An arginine stood on one of the target's helices, a positive charge beside a stretch of leucines and phenylalanines. That patch belonged to a manganese-dependent transcriptional regulator of the DtxR family from Haloarculaceae, possibly just one domain of it, and facing it was a 67-residue minibinder with two helices. Every structure here, and every gain, loss or lack of change, was computed rather than measured.

The target's sequence was: MSAESQGPGTDGLAPSPSAVGGTPGRYLLAIHWLADGDAGRVSTGELQRSLDVSGPTVSETVAKLGDRGLVDYQKYRGVTLTPRGDAAATRLARQFCIVTTFFESVLDVPLDDEMTYDIGVTLPADALSRLRELTDRPCIDDCPETAGEDAGCLV

The starting binder was: NEEEEEEEERKEEIMEILMMMIEIFERKLRRLERRPKKNSKKSKKQIKRLRRLIKEIEKLLKEMVKQ

Backbone model:
């Protein structure tokens, strides 16, 4: 274990070949979307509702994410993303937006959030880059604020 | 004209990436289907979603080829 795993100028922004996906990624992304105010802290109740899972399941999962250094979880006080968790969530959010924008703007085929997420985590980085190039628009500009009402499109 | 050529190149690139997506998703589907039988609803859900997605993309490709 390196003594300076979180020193200044760490590469938390660089893509990782083993990027977070699956169920862990869904939690990070949900926390990212829900952490709009309140110092970025998200309650386990909010996660239960957003992800449609039981309270014990949420508590177990966020504890495991905490063990991985991706969140800061305080029982009964909620969850925040660590810098590493935020970098991973930002990467997932970008992937999600690329897929959403491509299917909606280029193909005129809207996808539900579950499928959009699955595509984003399954495609390799070079495929996602090609999708982005085909949309001609930055993801942020193509995900209007009204989409945030569904919590399915990142702006 | 140049505008028509650009549209054809764009259409061809879209079709190419859709075919690549199918290839990637079919490979993942085969890996999921070959895993030892798991009593996991999660695996069955993933397989069902991948099959649906592949079919949707194949439909789009067929429509684009007809044009």
């Amino acid at each position: 274990m390196s003594a300076e795993s979180q020193g200044p100028g760490t590469d938390g922004l660089a893509p990782s070949p083993s990027a977070v996906g699956g169920t862990p990624g869904r939690y990070l992304l949900a926390i990212h979307w829900l952490a709009d105010g309140d110092a970025g802290r998200v309650s386990t109740g909010e996660l239960q509702r957003s992800l449609d899972v039981s309270g014990p399941t949420v508590s177990e999962t966020v504890a495991k994410l905490g063990d991985r250094g991706l969140v800061d979880y305080q029982k009964y006080r909620g969850v925040t993303l660590t810098p590493r968790g935020d970098a991973a969530a930002t990467r997932l959010a970008r992937q999600f937006c690329i897929v959403t924008t491509f299917f909606e703007s280029v193909l005129d085929v809207p996808l539900d959030d579950e499928m959009t997420y699955d595509i984003g985590v399954t495609l390799p980085a070079d495929a996602l880059s090609r999708l982005r190039e085909l949309t001609d628009r930055p993801c942020i500009d193509d995900c209007p604020e009204t989409a945030g009402e569904d919590a399915g499109c990142l702006v | 004209n140049e505008e028509e050529e650009e549209e054809e190149e764009r259409k061809e690139e879209i079709m190419e990436i859709l075919m690549m997506m199918i290839e990637i998703f079919e490979r993942k589907l085969r890996r999921l289907e070959r895993r030892p039988k798991k009593n996991s609803k999660k695996s069955k859900k993933q397989i069902k979603r991948l099959r649906r997605l592949i079919k949707e993309i194949e439909k789009l490709l067929k429509e684009m080829v007809k044009q």

The binder's first helix lay along the target's R130, L134, F103 and L123, while its second covered M115 and I119. Residues numbered above 67 belong to the target, and the rest to the binder. Each mutant was built from, and compared with, the best design up to then, which I will call the parent.

We begin with E16->K/L18->Y/M20->I, which was predicted to be strongly deleterious. No reliable binding arrangement emerged. In the parent, E16 had paired with the target's R130, L18 had touched L107 and M20 had touched A127. Charge reversal beside the arginine or crowding by the tyrosine could have been responsible.

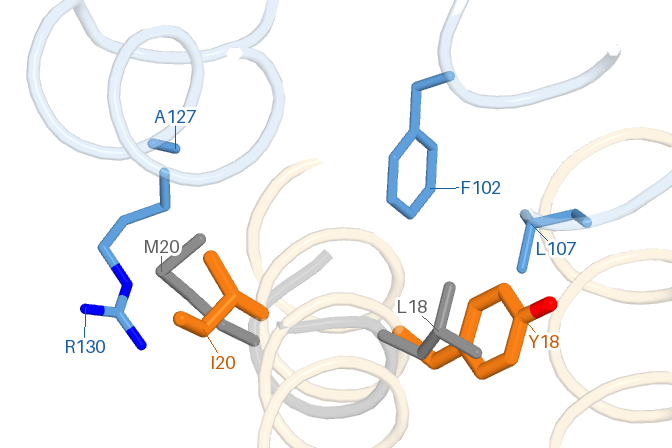
L18->Y and M20->I near the target's F102, L107, A127 and R130, with old side chains gray, new ones orange and target residues blue. Here and below, any dashes link polar atoms that lie close in one sampled model; some don't hold up in repeat predictions, and the text doesn't count them.

I17->V/F25->Y came out neutral in the prediction. Valine kept the contacts with R130, L131 and L134. Tyrosine still rested on I119, T122 and L123 and added a hydrogen bond to the I119 backbone, while the binder's K28 formed one with T122. The extra bonds brought no net gain, and the parent stayed.

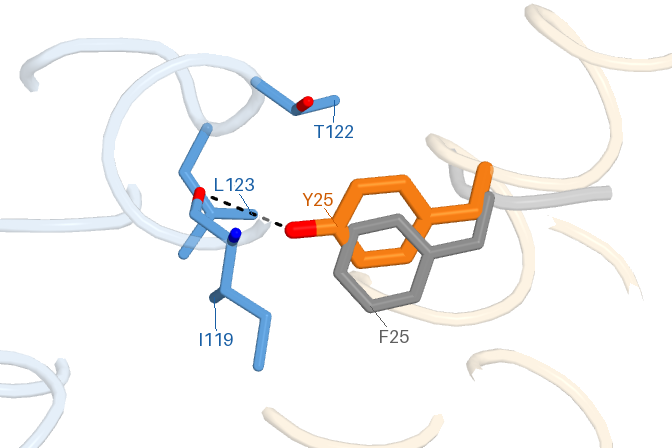
F25->Y beside the target's I119, T122 and L123.

Predicted binding was also unchanged by E13->T/E16->D/I24->L. Threonine still met L134, but the shorter aspartate lost the salt bridge to R130, and leucine only grazed L123 and P124. That salt bridge therefore seemed dispensable.

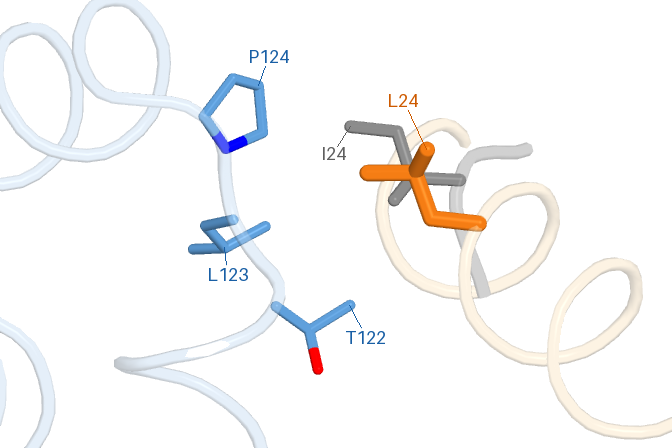
I24->L beside the target's T122, L123 and P124.

E13->V/L18->K was expected to hurt badly, and left no dependable model of the complex. The original residues had lain against L134 and L107. Since position 13 had just accepted threonine, which is shaped like valine, the likelier problem was a charged lysine on a nonpolar surface.

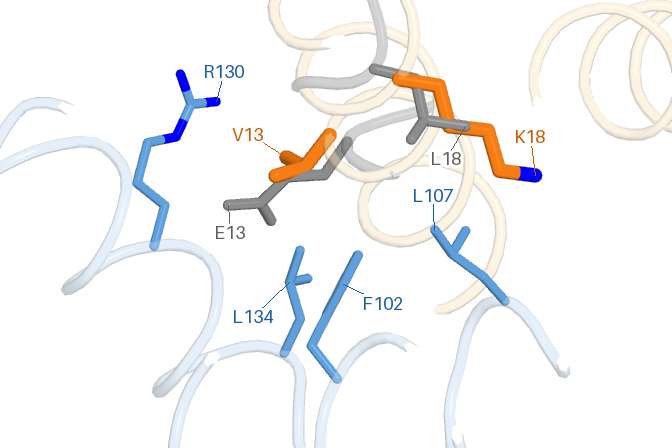
E13->V and L18->K near the target's F102, L107, R130 and L134.

With I14->N/E63->K, predicted binding was stronger. Position 14 exchanged V106 and L134 for L107, and position 63 made no lasting contact before or after. Elsewhere, I17 reached F102, L18 reached F103 and I24 reached L123, although R10 lost its hydrogen bond to L134 and R49 its salt bridge to E114. The first helix may have settled more snugly. This mutant became the parent.

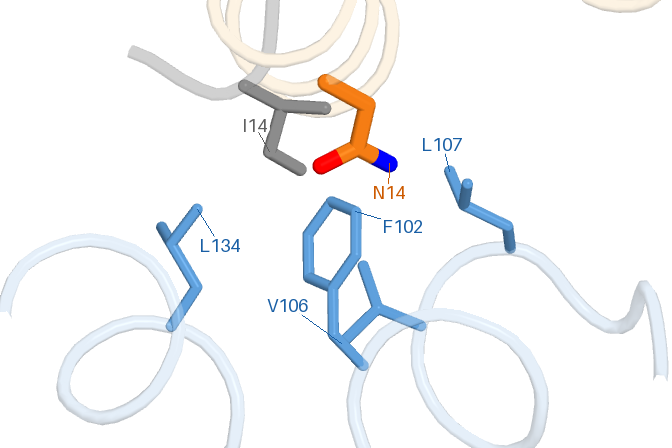
I14->N among the target's F102, V106, L107 and L134.

M20->R/F25->M made predicted binding much weaker. M20 had lain over A127 and R130, whereas arginine left A127 and brought its positive charge close to that of R130. Methionine at 25 kept T122 but lost I119 and L123. Repulsion and poorer packing were both plausible causes.

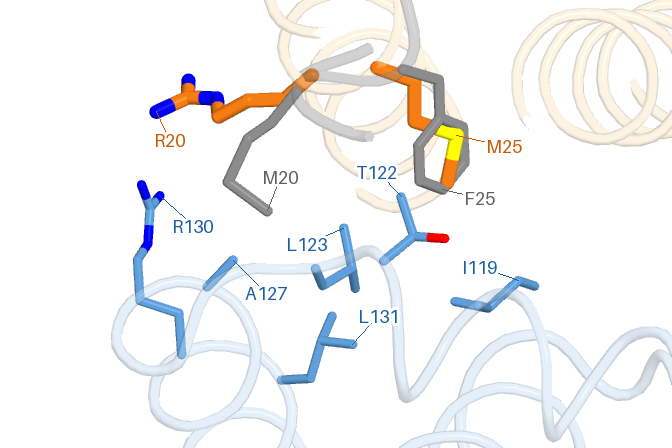
M20->R and F25->M with the target's I119, T122, L123, A127 and R130.

On the second helix, R52->N/L53->A/E56->D was predicted to be highly deleterious. The binder could no longer be placed with confidence. All three original side chains had touched M115, with R52 also pairing with D112 and L53 reaching D118 and I119. Shortening them together probably stripped away too much packing.

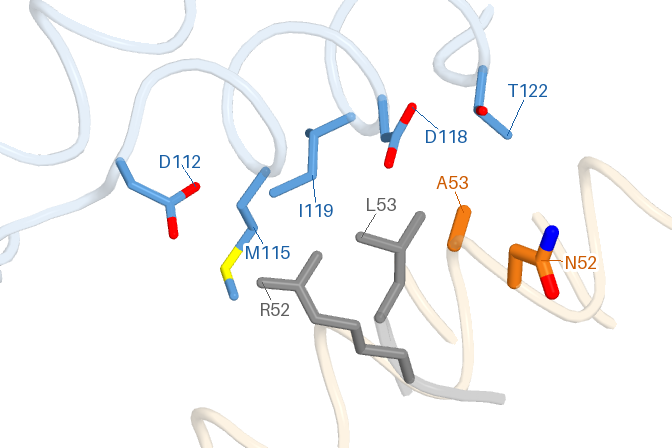
R52->N and L53->A near the target's D112, M115, D118 and I119.

E13->I/L53->V was expected to hurt severely, again without a trustworthy complex. E13 had touched L134, and L53 had spanned M115, D118 and I119. Valine may have been too short for that span, though both new residues also branch close to the backbone, which suits a helix poorly.

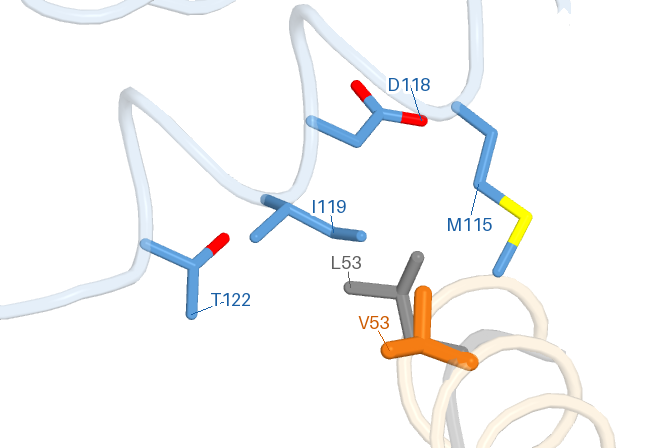
L53->V superimposed on the parent's pose, with the target's M115, D118, I119 and T122.

For N14->H/L18->H/L53->M, predicted binding fell sharply, and the binder's position was uncertain. Polar rings had replaced the residues lying against L107 and F103, while methionine kept position 53 nonpolar. The histidines were the more natural suspects, but the effects could not be separated.

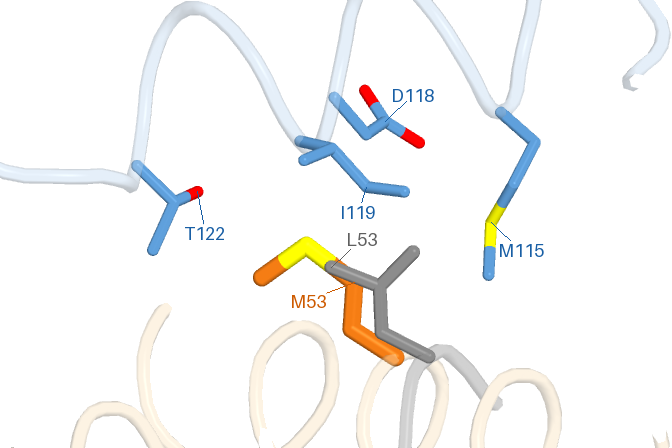
L53->M near the target's M115, D118, I119 and T122.

L18->F/E56->A was predicted to be deleterious. The binder docked differently, with phenylalanine on F102 instead of F103 and L107, and alanine lacking the glutamate's contact with M115. Being nonpolar was perhaps not enough at position 18, where leucine's shape might also have mattered.

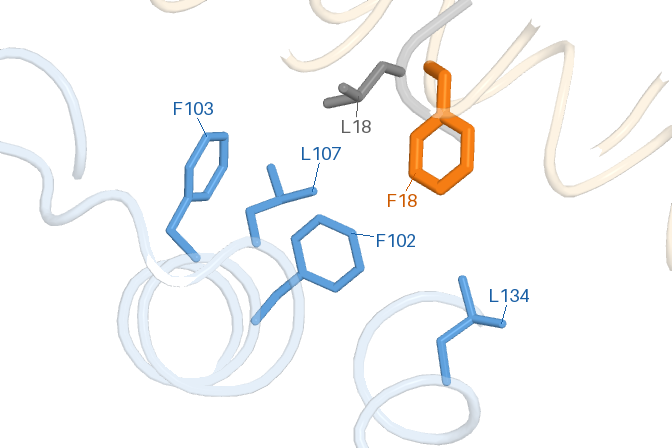
L18->F among the target's F102, F103, L107 and L134.

N14->H/M21->R gave far weaker predicted binding. No convincing arrangement remained. N14 had touched L107, and M21 had nestled among F102, F103, L123 and L131. Burying a charge there would be costly, although the histidine could have contributed.

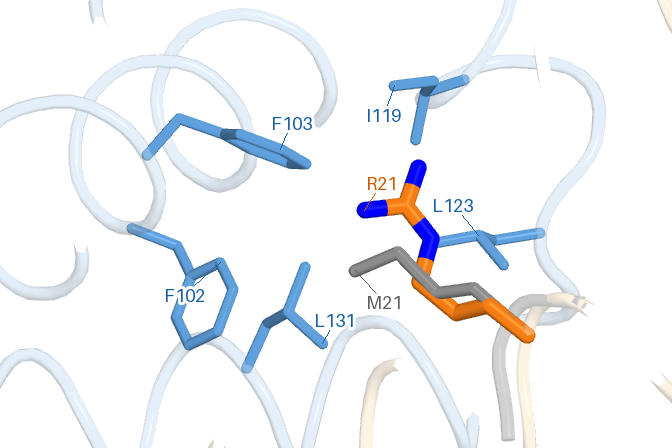
M21->R superimposed on the parent's pose, with the target's F102, F103, I119, L123 and L131.

The prediction for N14->K/R52->K was strongly deleterious. Lysine at 14 kept L107, added V106 and hydrogen-bonded to its backbone. Lysine at 52, however, lost both the D112 salt bridge and the packing on M115, and L53 also left M115. Keeping the charge apparently did not preserve the second helix's hold.

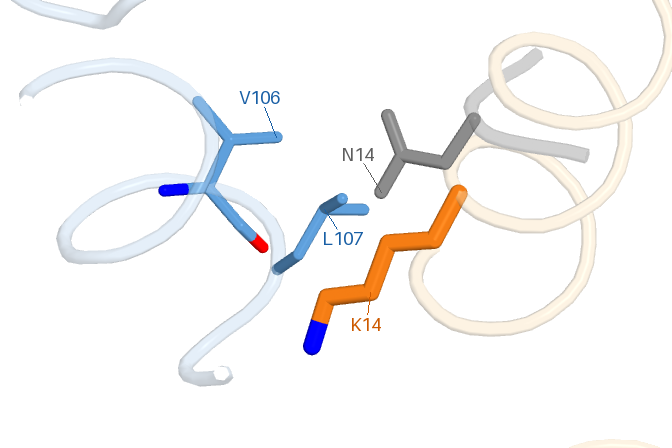
N14->K beside the target's V106 and L107.

L53->M/E56->V was expected to help. Methionine retained M115, D118 and I119 and extended to T122, while valine offered M115 a nonpolar neighbor in place of an acid. Longer reach and a better chemical match may both have counted, even though M21 lost touch with F102. Both replacements were carried forward.

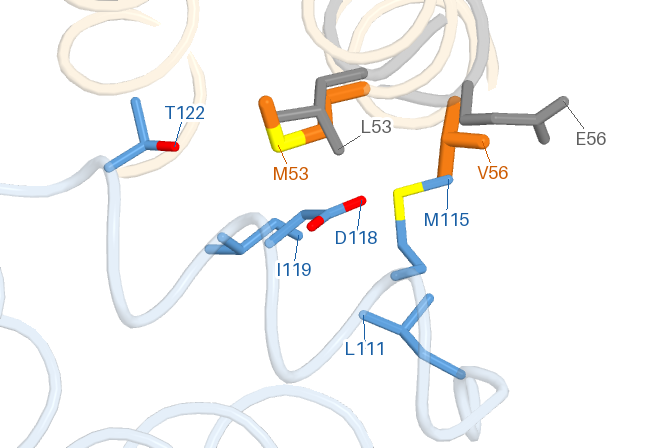
L53->M and E56->V with the target's L111, M115, D118, I119 and T122.

E2->P/R10->H/I17->A was predicted to be beneficial. Position 2 stayed clear of the target. R10 had made no stable contact in this parent, but histidine lay against R137 and I140, with a backbone hydrogen bond to R137. Alanine only brushed F102, L131 and L134, where isoleucine had packed, yet E13 gained a salt bridge and N14 a hydrogen bond to R137. A smaller residue may have let the helix approach that loop. This became the new parent.

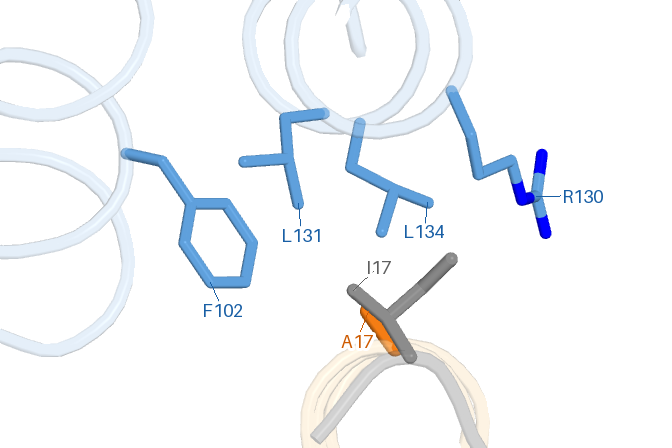
I17->A facing the target's F102, R130, L131 and L134.

E6->I/E13->W left predicted binding about where it was. Position 6 lost its faint touch on I140. Tryptophan stayed on L134 but could not form the salt bridge, and the hydrogen bonds of H10 and N14 to R137 disappeared. The large ring may have compensated, and the parent was kept.

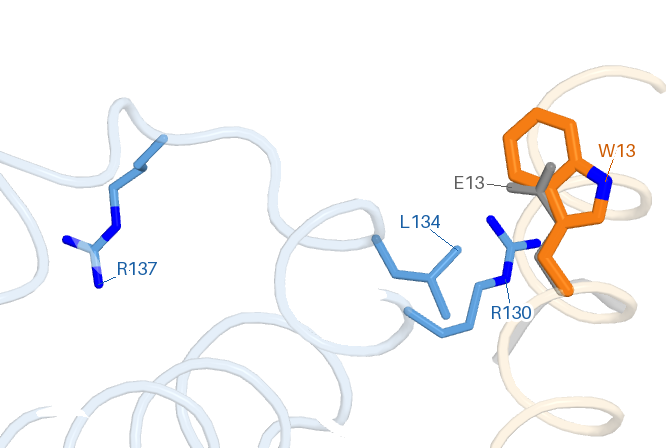
E13->W near the target's R130, L134 and R137.

N14->V/V56->F was predicted to be neutral. Valine touched V106 and L107 but gave up the bond to R137, and phenylalanine reached beyond M115 to F103 and L111. E13 paired with R130 and M64 met L107, while H10 left the loop. Gains and losses seemed to cancel.

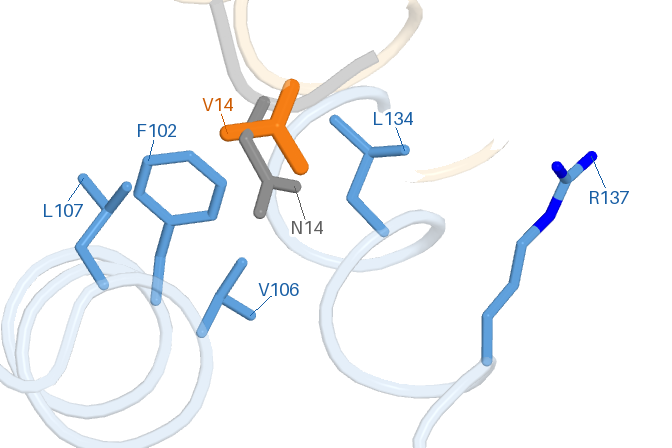
N14->V among the target's F102, V106, L107, L134 and R137.

I24->M/F25->P/M53->Y was expected to hurt greatly, and no credible complex was found. The original residues had together covered the target from M115 to P124. Proline probably disrupted the first helix, and tyrosine may have been too bulky at 53.

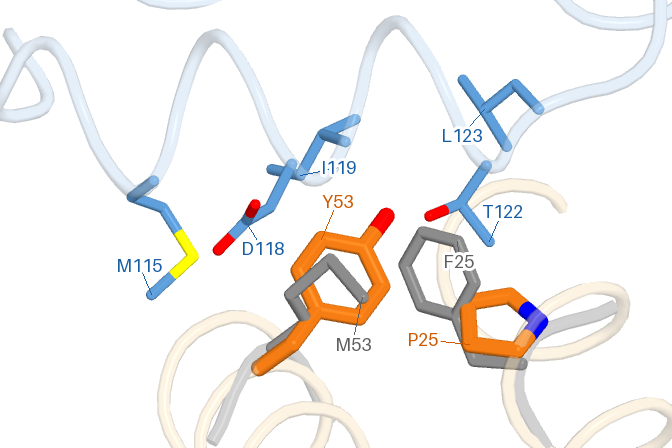
F25->P and M53->Y superimposed on the parent's pose, with the target's M115, D118, I119, T122 and L123.

With M21->K/R52->A/L60->Y, predicted binding was much weaker. The placement was again unreliable. Lysine, like arginine earlier, put a charge where methionine had met F103, L123 and L131. Removing R52 from M115, or enlarging L60 against F103 and V109, could have added to the damage.

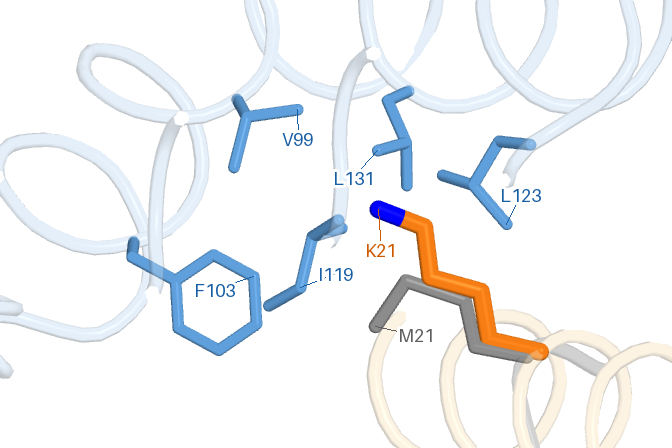
M21->K superimposed on the parent's pose, with the target's V99, F103, I119, L123 and L131.

F25->M/L60->I had a neutral predicted effect. Methionine kept only I119, isoleucine preserved the contacts with F103 and V109, and H10 lost I140. This tolerance suggested that M20->R had been the larger problem in the earlier pair, although the parent had changed since then.

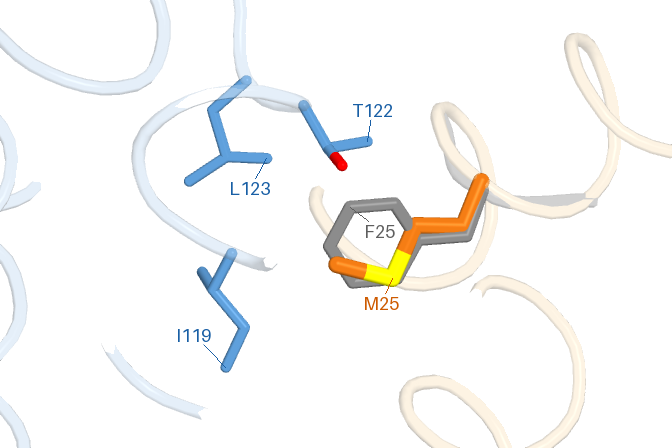
F25->M beside the target's I119, T122 and L123.

The best design overall thus carried E2->P/R10->H/I14->N/I17->A/L53->M/E56->V/E63->K. Its predicted binding was far stronger than that of the start, and its interface was modelled with confidence.

Its sequence was: NPEEEEEEEHKEENMEALMMMIEIFERKLRRLERRPKKNSKKSKKQIKRLRRMIKVIEKLLKKMVKQ

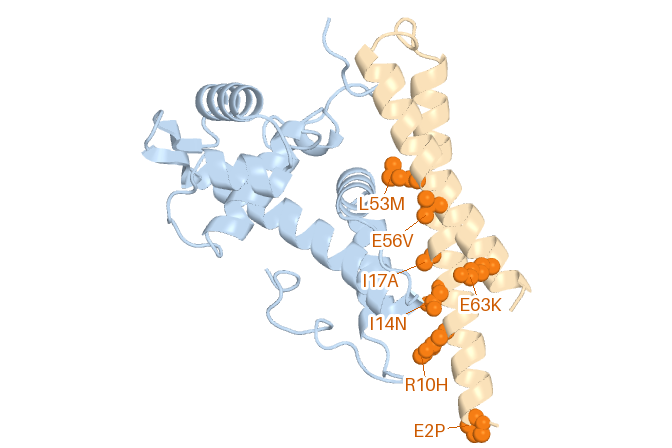
The final complex, with the target pale blue, the binder pale orange and side chains that differ from the start as orange spheres.

So what did this target want? Replacements always came in groups, so each preference is an inference. The predictions favored a nonpolar core, with the binder's leucine 18 against F103 and L107, methionine 21 among F103, L123 and L131, and an aliphatic residue at 60 over F103 and V109. Around the target's M115, they favored arginine at 52, a long, flexible methionine at 53 and valine or phenylalanine at 56. Position 25 accepted phenylalanine, tyrosine or methionine against I119. A small residue at 17, with histidine 10, glutamate 13 and asparagine 14, went with engagement of the R137 loop, though those polar contacts could be traded for packing.

The predictions disfavored mutants with a charge at 21, a ring or charge at 18, a short or aromatic side chain at 53, proline at 25, or a positive residue at 16 or 20, beside the target's R130.